Scientist: The target is a CopC domain-containing protein from Ralstonia, with this sequence: MLSTFRIAQACVAVGAALTTSLALAHPKLLSANPADKSVGPAPAQIALHFSEKLVAQFCDATLIMNAASGSTNVAAKVATSSDGRTLTVSPTQPLAPGAYRVDWHVVAADTHRVTGNLTFQVK

The starting design is an 82-residue minibinder: SEELERRRRRFKRLYRERMRPYMEDIRKKRGERVYRIIYRVRERLAEELWESYKESKMPEEEFLEQAEWATVRAFIKELAKL

Predicted complex (target, then binder):
């Protein structure tokens, strides 16, 4: 009984919040290091900078190496920065030369979920 | 009615599919115990949201999108307690 009433109130509040949120942008990837489609030295850390504070519980990424033999997941630690706006991906071993992709997803404090990818090459 | 029950099952299936990525993140980051707690929250919400949707004239996709956002807010509140 109380749960149904609270969900109905949440749905109405969500409707009002969605009207207000439609005036606000979804979280956007503002910059990345290494930059998308770049070629450069092996990064010790990949950083994805977003326009909104992130909810760490619902943010993650997968680091993938593309090789002639196929694609391989690369072991990495994923975390959010102290300011809460950067998703960091830290390989557990130095990256070998090659082509890489980061498949990422984030949820901002406004509850919106965004997915994307980043590619770069290591020489 | 059979039609209403078919609509209920369809709605809950689509809702659960939308919430699957969040459940996966919870399981990976918080482990099986927290996952089971949030799973029960999602199941309670699925029924409560169906009860609201069946009386709504809102298009299904629009309702599911709002339900997803409301559910994420509920998950954030529940996870803060754990």
């Amino acid at each position: 009984m109380l749960s149904t009433f609270r969900i109905a109130q949440a749905c109405v509040a969500v409707g009002a919040a969605l009207t207000t949120s439609l005036a606000l942008a979804h979280p956007k990837l503002l910059s990345a290091n290494p930059a998308d489609k770049s070629v450069g030295p092996a990064p010790a850390q990949i950083a994805l900078h977003f326009s909104e504070k992130l909810v760490a519980q619902f943010c993650d990424a997968t680091l993938i190496m593309n090789a002639a033999s196929g694609s391989t997941n690369v072991a990495a630690k994923v975390a959010t920065s102290s300011d809460g706006r950067t998703l960091t991906v830290s390989p557990t071993q130095p990256l070998a030369p090659g082509a890489y992709r980061v498949d990422w997803h984030v949820v901002a404090a406004d509850t919106h979920r965004v997915t994307g990818n980043l590619t770069f090459q290591v020489k | 009615s059979e039609e209403l029950e078919r609509r209920r099952r369809r709605f809950k299936r689509l809702y659960r599919e939308r919430m699957r990525p969040y459940m996966e993140d919870i399981r990976k980051k918080r482990g099986e115990r927290v996952y089971r707690i949030i799973y029960r929250v999602r199941e309670r919400l699925a029924e409560e949201l169906w009860e609201s949707y069946k009386e709504s004239k809102m298009p299904e996709e629009e309702f599911l999108e709002q339900a997803e956002w409301a559910t994420v807010r509920a998950f954030i509140k529940e996870l803060a307690k754990l």

How does it sit?

Colleague: The structures and binding changes here are all computed, not measured. On the binder's first helix, Tyr22, Asp25 and Ile26 gather around target Phe58, while Lys29 hydrogen-bonds to the nearby target backbone. The second helix rests against target Thr4, Ile7 and Cys11. The third runs from target Val14 and Leu18, past Thr111 and His112, to Phe58.

Scientist: Do D25K and R73F give better predicted affinity than the starting design has?

Colleague: No, far poorer. Binder Asp25 hydrogen-bonds to target His105, and binder Arg73 leans on target Val14 and Thr111. Lysine might seem a better neighbour for the target's negative Asp60, but the variant has no reliable placement, and neither swap can be blamed alone.

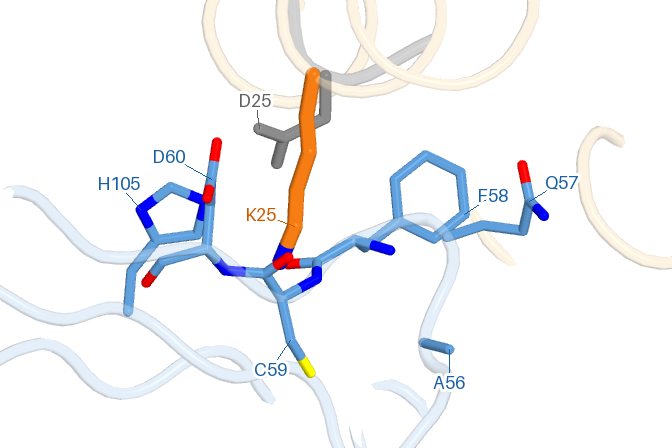
D25K laid onto the earlier pose, with the old side chain gray, the new one orange, and target residues including Phe58, Asp60 and His105 blue. Dashes in these pictures mark polar contacts in a single prediction; a bond that most other predictions lack is treated as absent in the text.

Scientist: Is a variant with K28H and R73F predicted to bind less well than the start?

Colleague: Yes, far less well, with no trustworthy pose. Binder Lys28 forms a salt bridge with target Asp60, which a shorter, mostly neutral histidine would probably lose. R73F could also be responsible. The start remains the current lead.

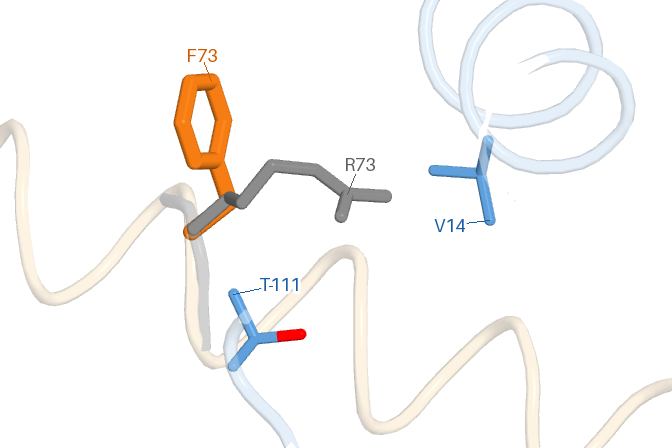
R73F laid onto the earlier pose, beside target Val14 and Thr111.

Scientist: What is the expected affinity change for L49I?

Colleague: An increase, making this the current lead. Leu49, on the binder's second helix, touches target Cys11, whereas isoleucine has no lasting partner. Binder Arg73 also leaves target Val14, so the contacts don't explain the gain.

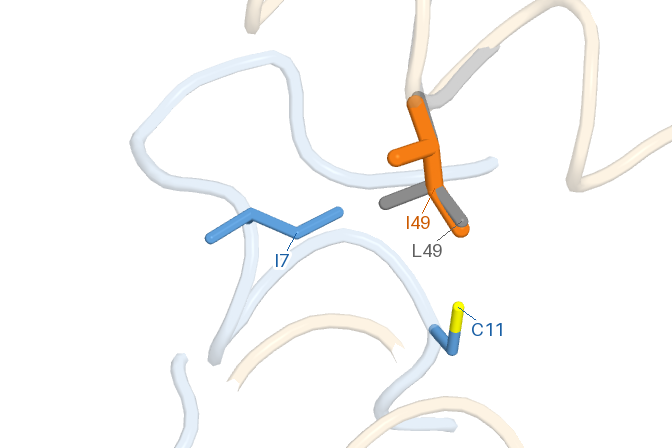
L49I with target Ile7 and Cys11.

Scientist: Do D25E and I76M improve predicted affinity over the current lead?

Colleague: No, it is far poorer, and the placement is uncertain. Glutamate keeps the charge facing target His105 but reaches farther, while methionine replaces a branched third-helix side chain resting on target Val55. Either might spoil a close fit.

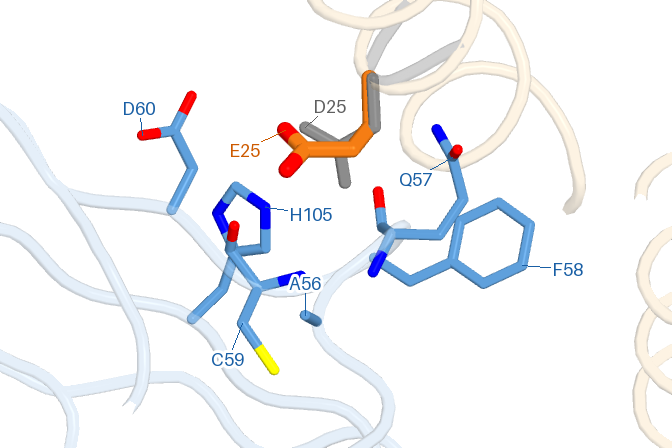
D25E laid onto the earlier pose, near target Phe58, Asp60 and His105.

Scientist: Is D25Y alone expected to bind less well than the current lead?

Colleague: Yes, far less well, with no dependable pose. This round isolates binder position 25. A bulky ring probably cannot reproduce aspartate's fit against target Phe58 and its hydrogen bond to His105.

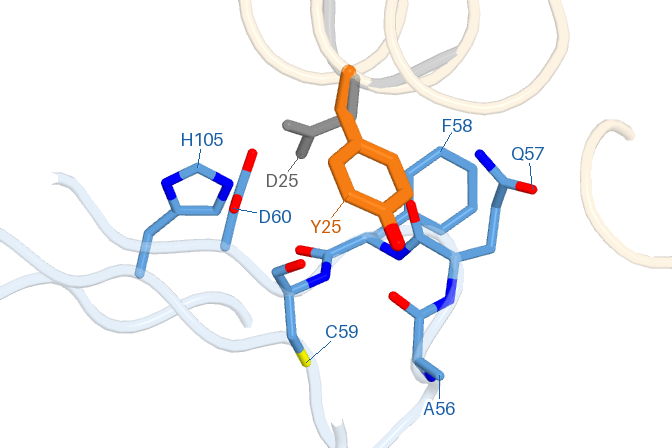
D25Y laid onto the earlier pose, near target Phe58, Asp60 and His105.

Scientist: What affinity change is expected from D25M with R73I?

Colleague: A large decrease. Methionine lacks aspartate's oxygens for bonding to target His105, and isoleucine shortens the side chain that meets target Thr111. The new contacts are too uncertain to say which matters.

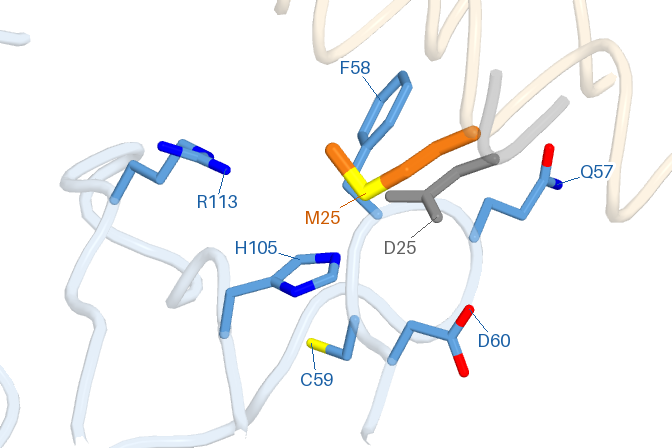
D25M with target Phe58, Asp60, His105 and Arg113.

Scientist: Do P21V and L79K give better modelled affinity?

Colleague: No, far poorer, so the L49I design stays the current lead. Binder Pro21 lies against target Arg113, and binder Leu79 against target Gln57 and Phe58. Losing proline could reshape the first helix, or a charge could sit badly beside Phe58, but there is no credible pose to check.

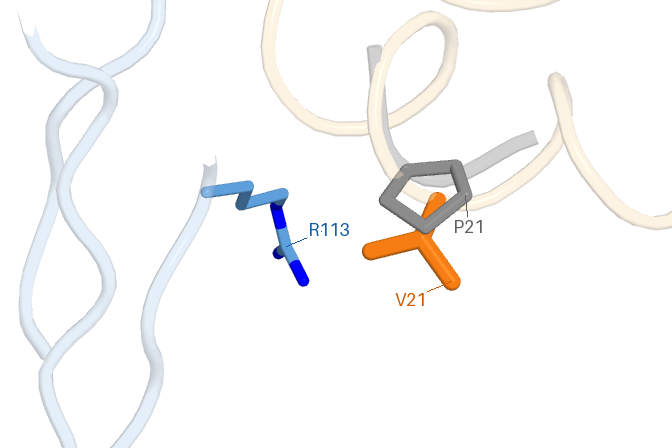
P21V laid onto the earlier pose, beside target Arg113.

Scientist: Is the S52E variant predicted to bind less well?

Colleague: No, better, and it becomes the current lead. Ser52, on the binder's second helix, has no consistent contact, while glutamate grazes target Phe5, Arg6 and Gln9. Attraction to that arginine may help, though the binder also shifts and its Ala70 leaves target Cys11.

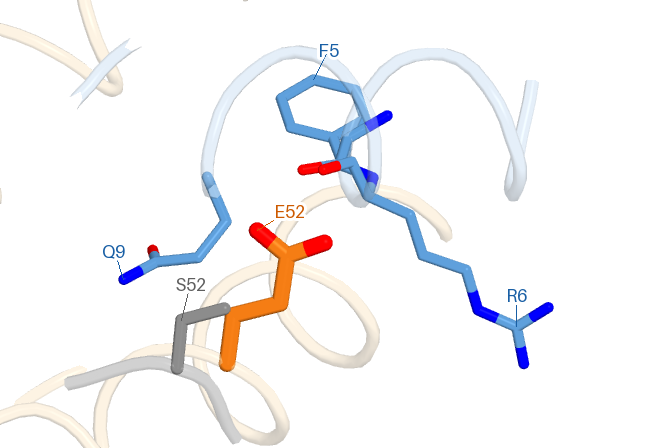
S52E with target Phe5, Arg6 and Gln9.

Scientist: How is affinity expected to change with I49L and W69R?

Colleague: It increases, and both swaps carry forward. Restoring binder Leu49 removes a contact that isoleucine now makes with target Phe5. On the third helix, Arg69 lies against target Thr111 and His112 as tryptophan does, and binder Val72 loses touch with target Phe58. Arginine may suit its polar neighbours better, but this round doesn't separate the swaps.

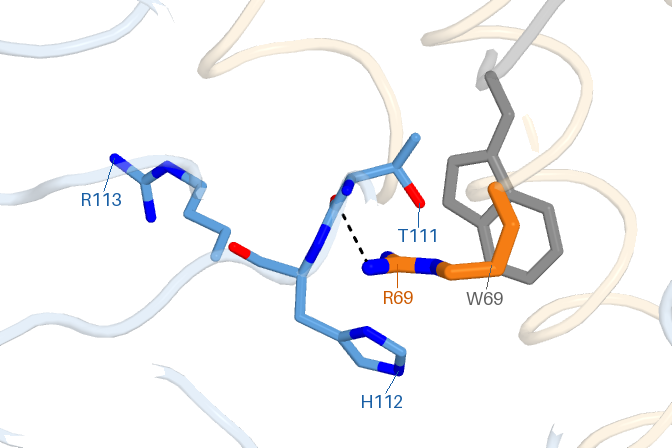
W69R with target Thr111, His112 and Arg113.

Scientist: Does L49Q give better predicted affinity than this new lead?

Colleague: No, about equal, so leucine stays. The binder moves, but neither side chain holds a target contact, which may be why a polar residue is tolerated.

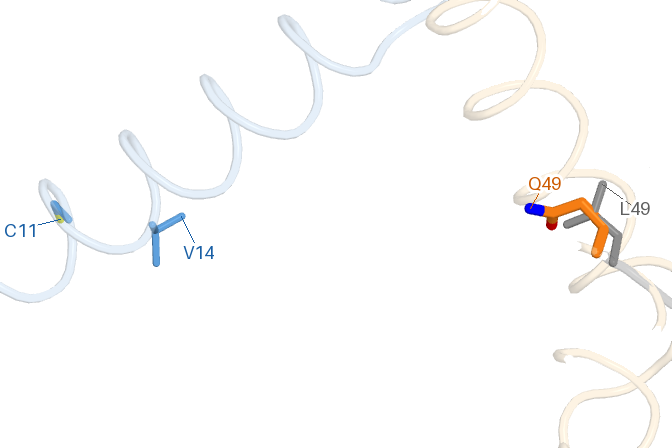
L49Q with target Cys11 and Val14.

Scientist: Is R69N expected to bind less well?

Colleague: Yes, less well, so arginine stays. Asparagine hydrogen-bonds to target Thr111 but gives up arginine's packing against Thr111 and His112. Binder Glu48 also gains a contact with target Thr4. The new contacts apparently don't make up for the longer side chain's reach.

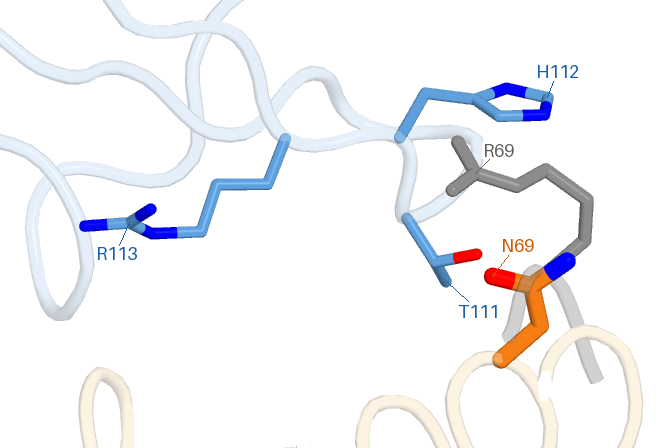
R69N with target Thr111, His112 and Arg113.

Scientist: What is the expected affinity change for Q66W?

Colleague: None to speak of, and the current lead stands. Gln66, on the binder's third helix, only brushes target Val14. Tryptophan covers target Ile7, Cys11 and Val14 in a shifted pose, yet the added hydrophobic contact brings no clear benefit.

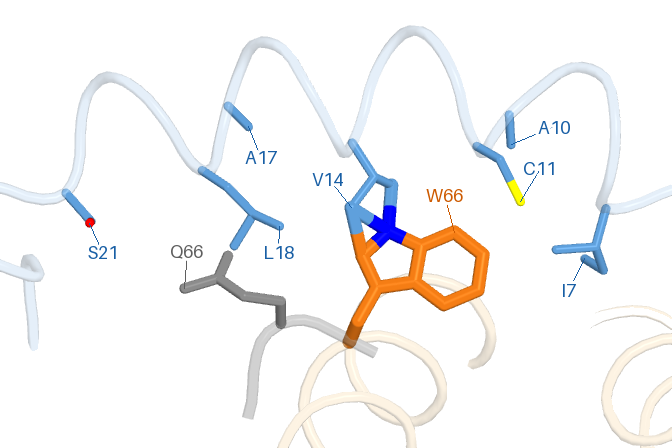
Q66W with target residues including Ile7, Cys11 and Val14.

Scientist: Does A74Q improve the computed affinity?

Colleague: No, it is about equal, and the swap is not kept. Alanine at this third-helix position has no regular partner. Glutamine reaches target Phe5, apparently to little effect.

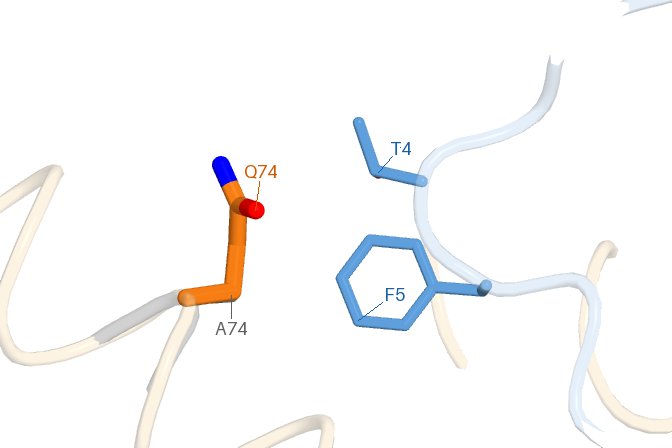
A74Q near target Thr4 and Phe5, with the old binder laid onto the new pose.

Scientist: Is I26V predicted to weaken binding?

Colleague: No, it is modelled to bind just as well, though isoleucine stays. Both branched side chains meet target Phe58 from the first helix, so the extra carbon seems dispensable.

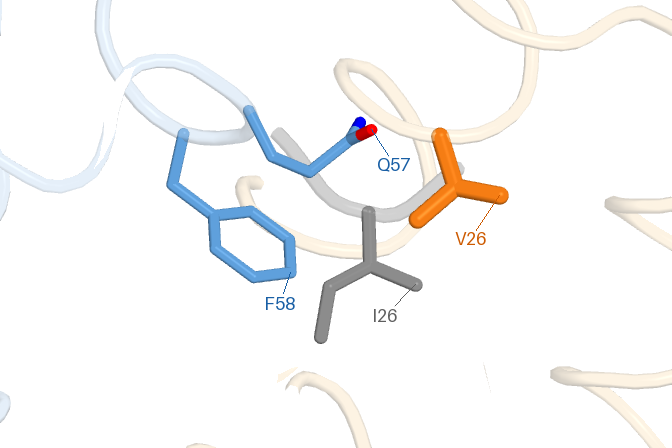
I26V with target Gln57 and Phe58.

Scientist: What affinity change is predicted for L79S?

Colleague: Essentially none, so leucine remains. Serine trades packing against target Gln57 and Phe58 for a hydrogen bond to Gln57, which binder Arg30 now bonds to as well. Binder Lys29 gains a salt bridge with target Asp60 but loses its bond to the backbone of target Ala56. These changes may cancel.

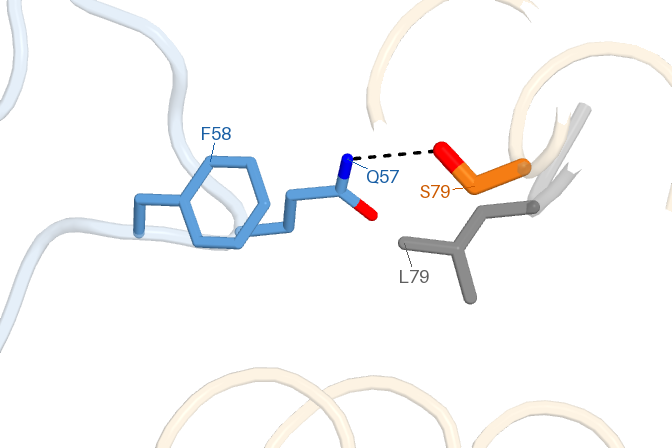
L79S with target Gln57 and Phe58.

Scientist: Does K81L give better predicted affinity?

Colleague: No, about equal, leaving the current lead unchanged. Lys81, near the binder's end, has no persistent contact, and leucine merely skims target Arg6.

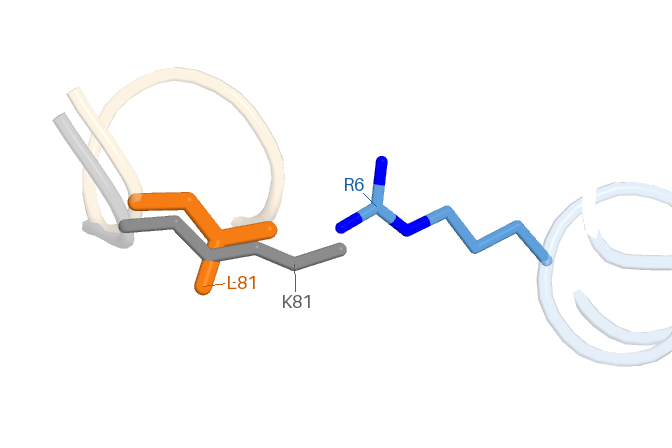
K81L with target Arg6.

Scientist: Is the A70L variant expected to bind less well?

Colleague: No, just as well, and it is not carried forward. Ala70, on the binder's third helix, has no stable contact in the current lead. Leucine reaches target Ala10 and Val14, but covering more of that helix seems to add little.

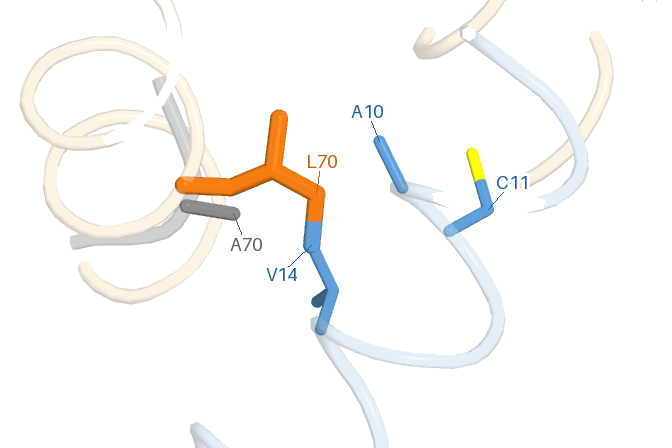
A70L with target Ala10, Cys11 and Val14.

Scientist: Which design comes out best overall?

Colleague: The one carrying S52E and W69R, with position 49 back to leucine. It has a confidently modelled interface and is predicted to bind far better than the start: SEELERRRRRFKRLYRERMRPYMEDIRKKRGERVYRIIYRVRERLAEELWEEYKESKMPEEEFLEQAERATVRAFIKELAKL

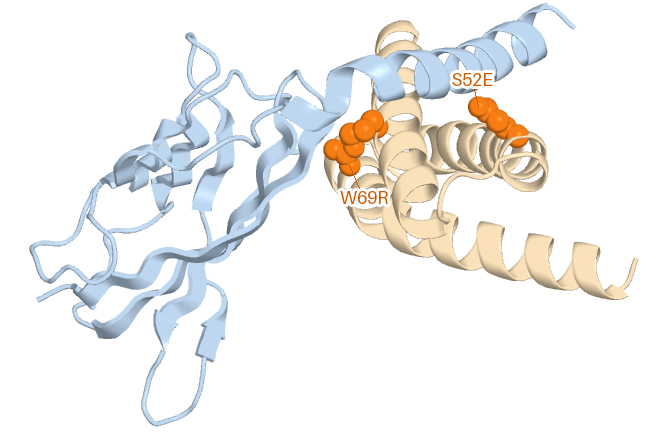
The whole final complex, with the target pale blue, the binder pale orange, and side chains that differ from the start as orange spheres.

Scientist: So what does this target want from a binder?

Colleague: The predictions favor a design that surrounds target Phe58 with aromatic and aliphatic side chains, here binder Tyr22, Ile26, Phe75 and Leu79, although valine at 26 or serine at 79 is tolerated. Alongside, binder Asp25 hydrogen-bonds to target His105, binder Lys28 pairs with target Asp60, and binder Lys29 bonds to the backbone of target Ala56 and Cys59. They also favor a long side chain such as arginine at binder position 69, spanning target Thr111 and His112, and glutamate at binder position 52, near target Arg6.

They argue against shortening binder Arg69 to asparagine or replacing binder Asp25, despite the like charge near it. Every variant lacking that aspartate fares far worse, though only tyrosine is tried alone. Binder Pro21, Lys28, Arg73 and Ile76 are safest kept, on the weaker evidence of paired swaps. Extra contacts from binder positions 66, 70, 74 and 81 to the target's N-terminal stretch bring no clear predicted gain.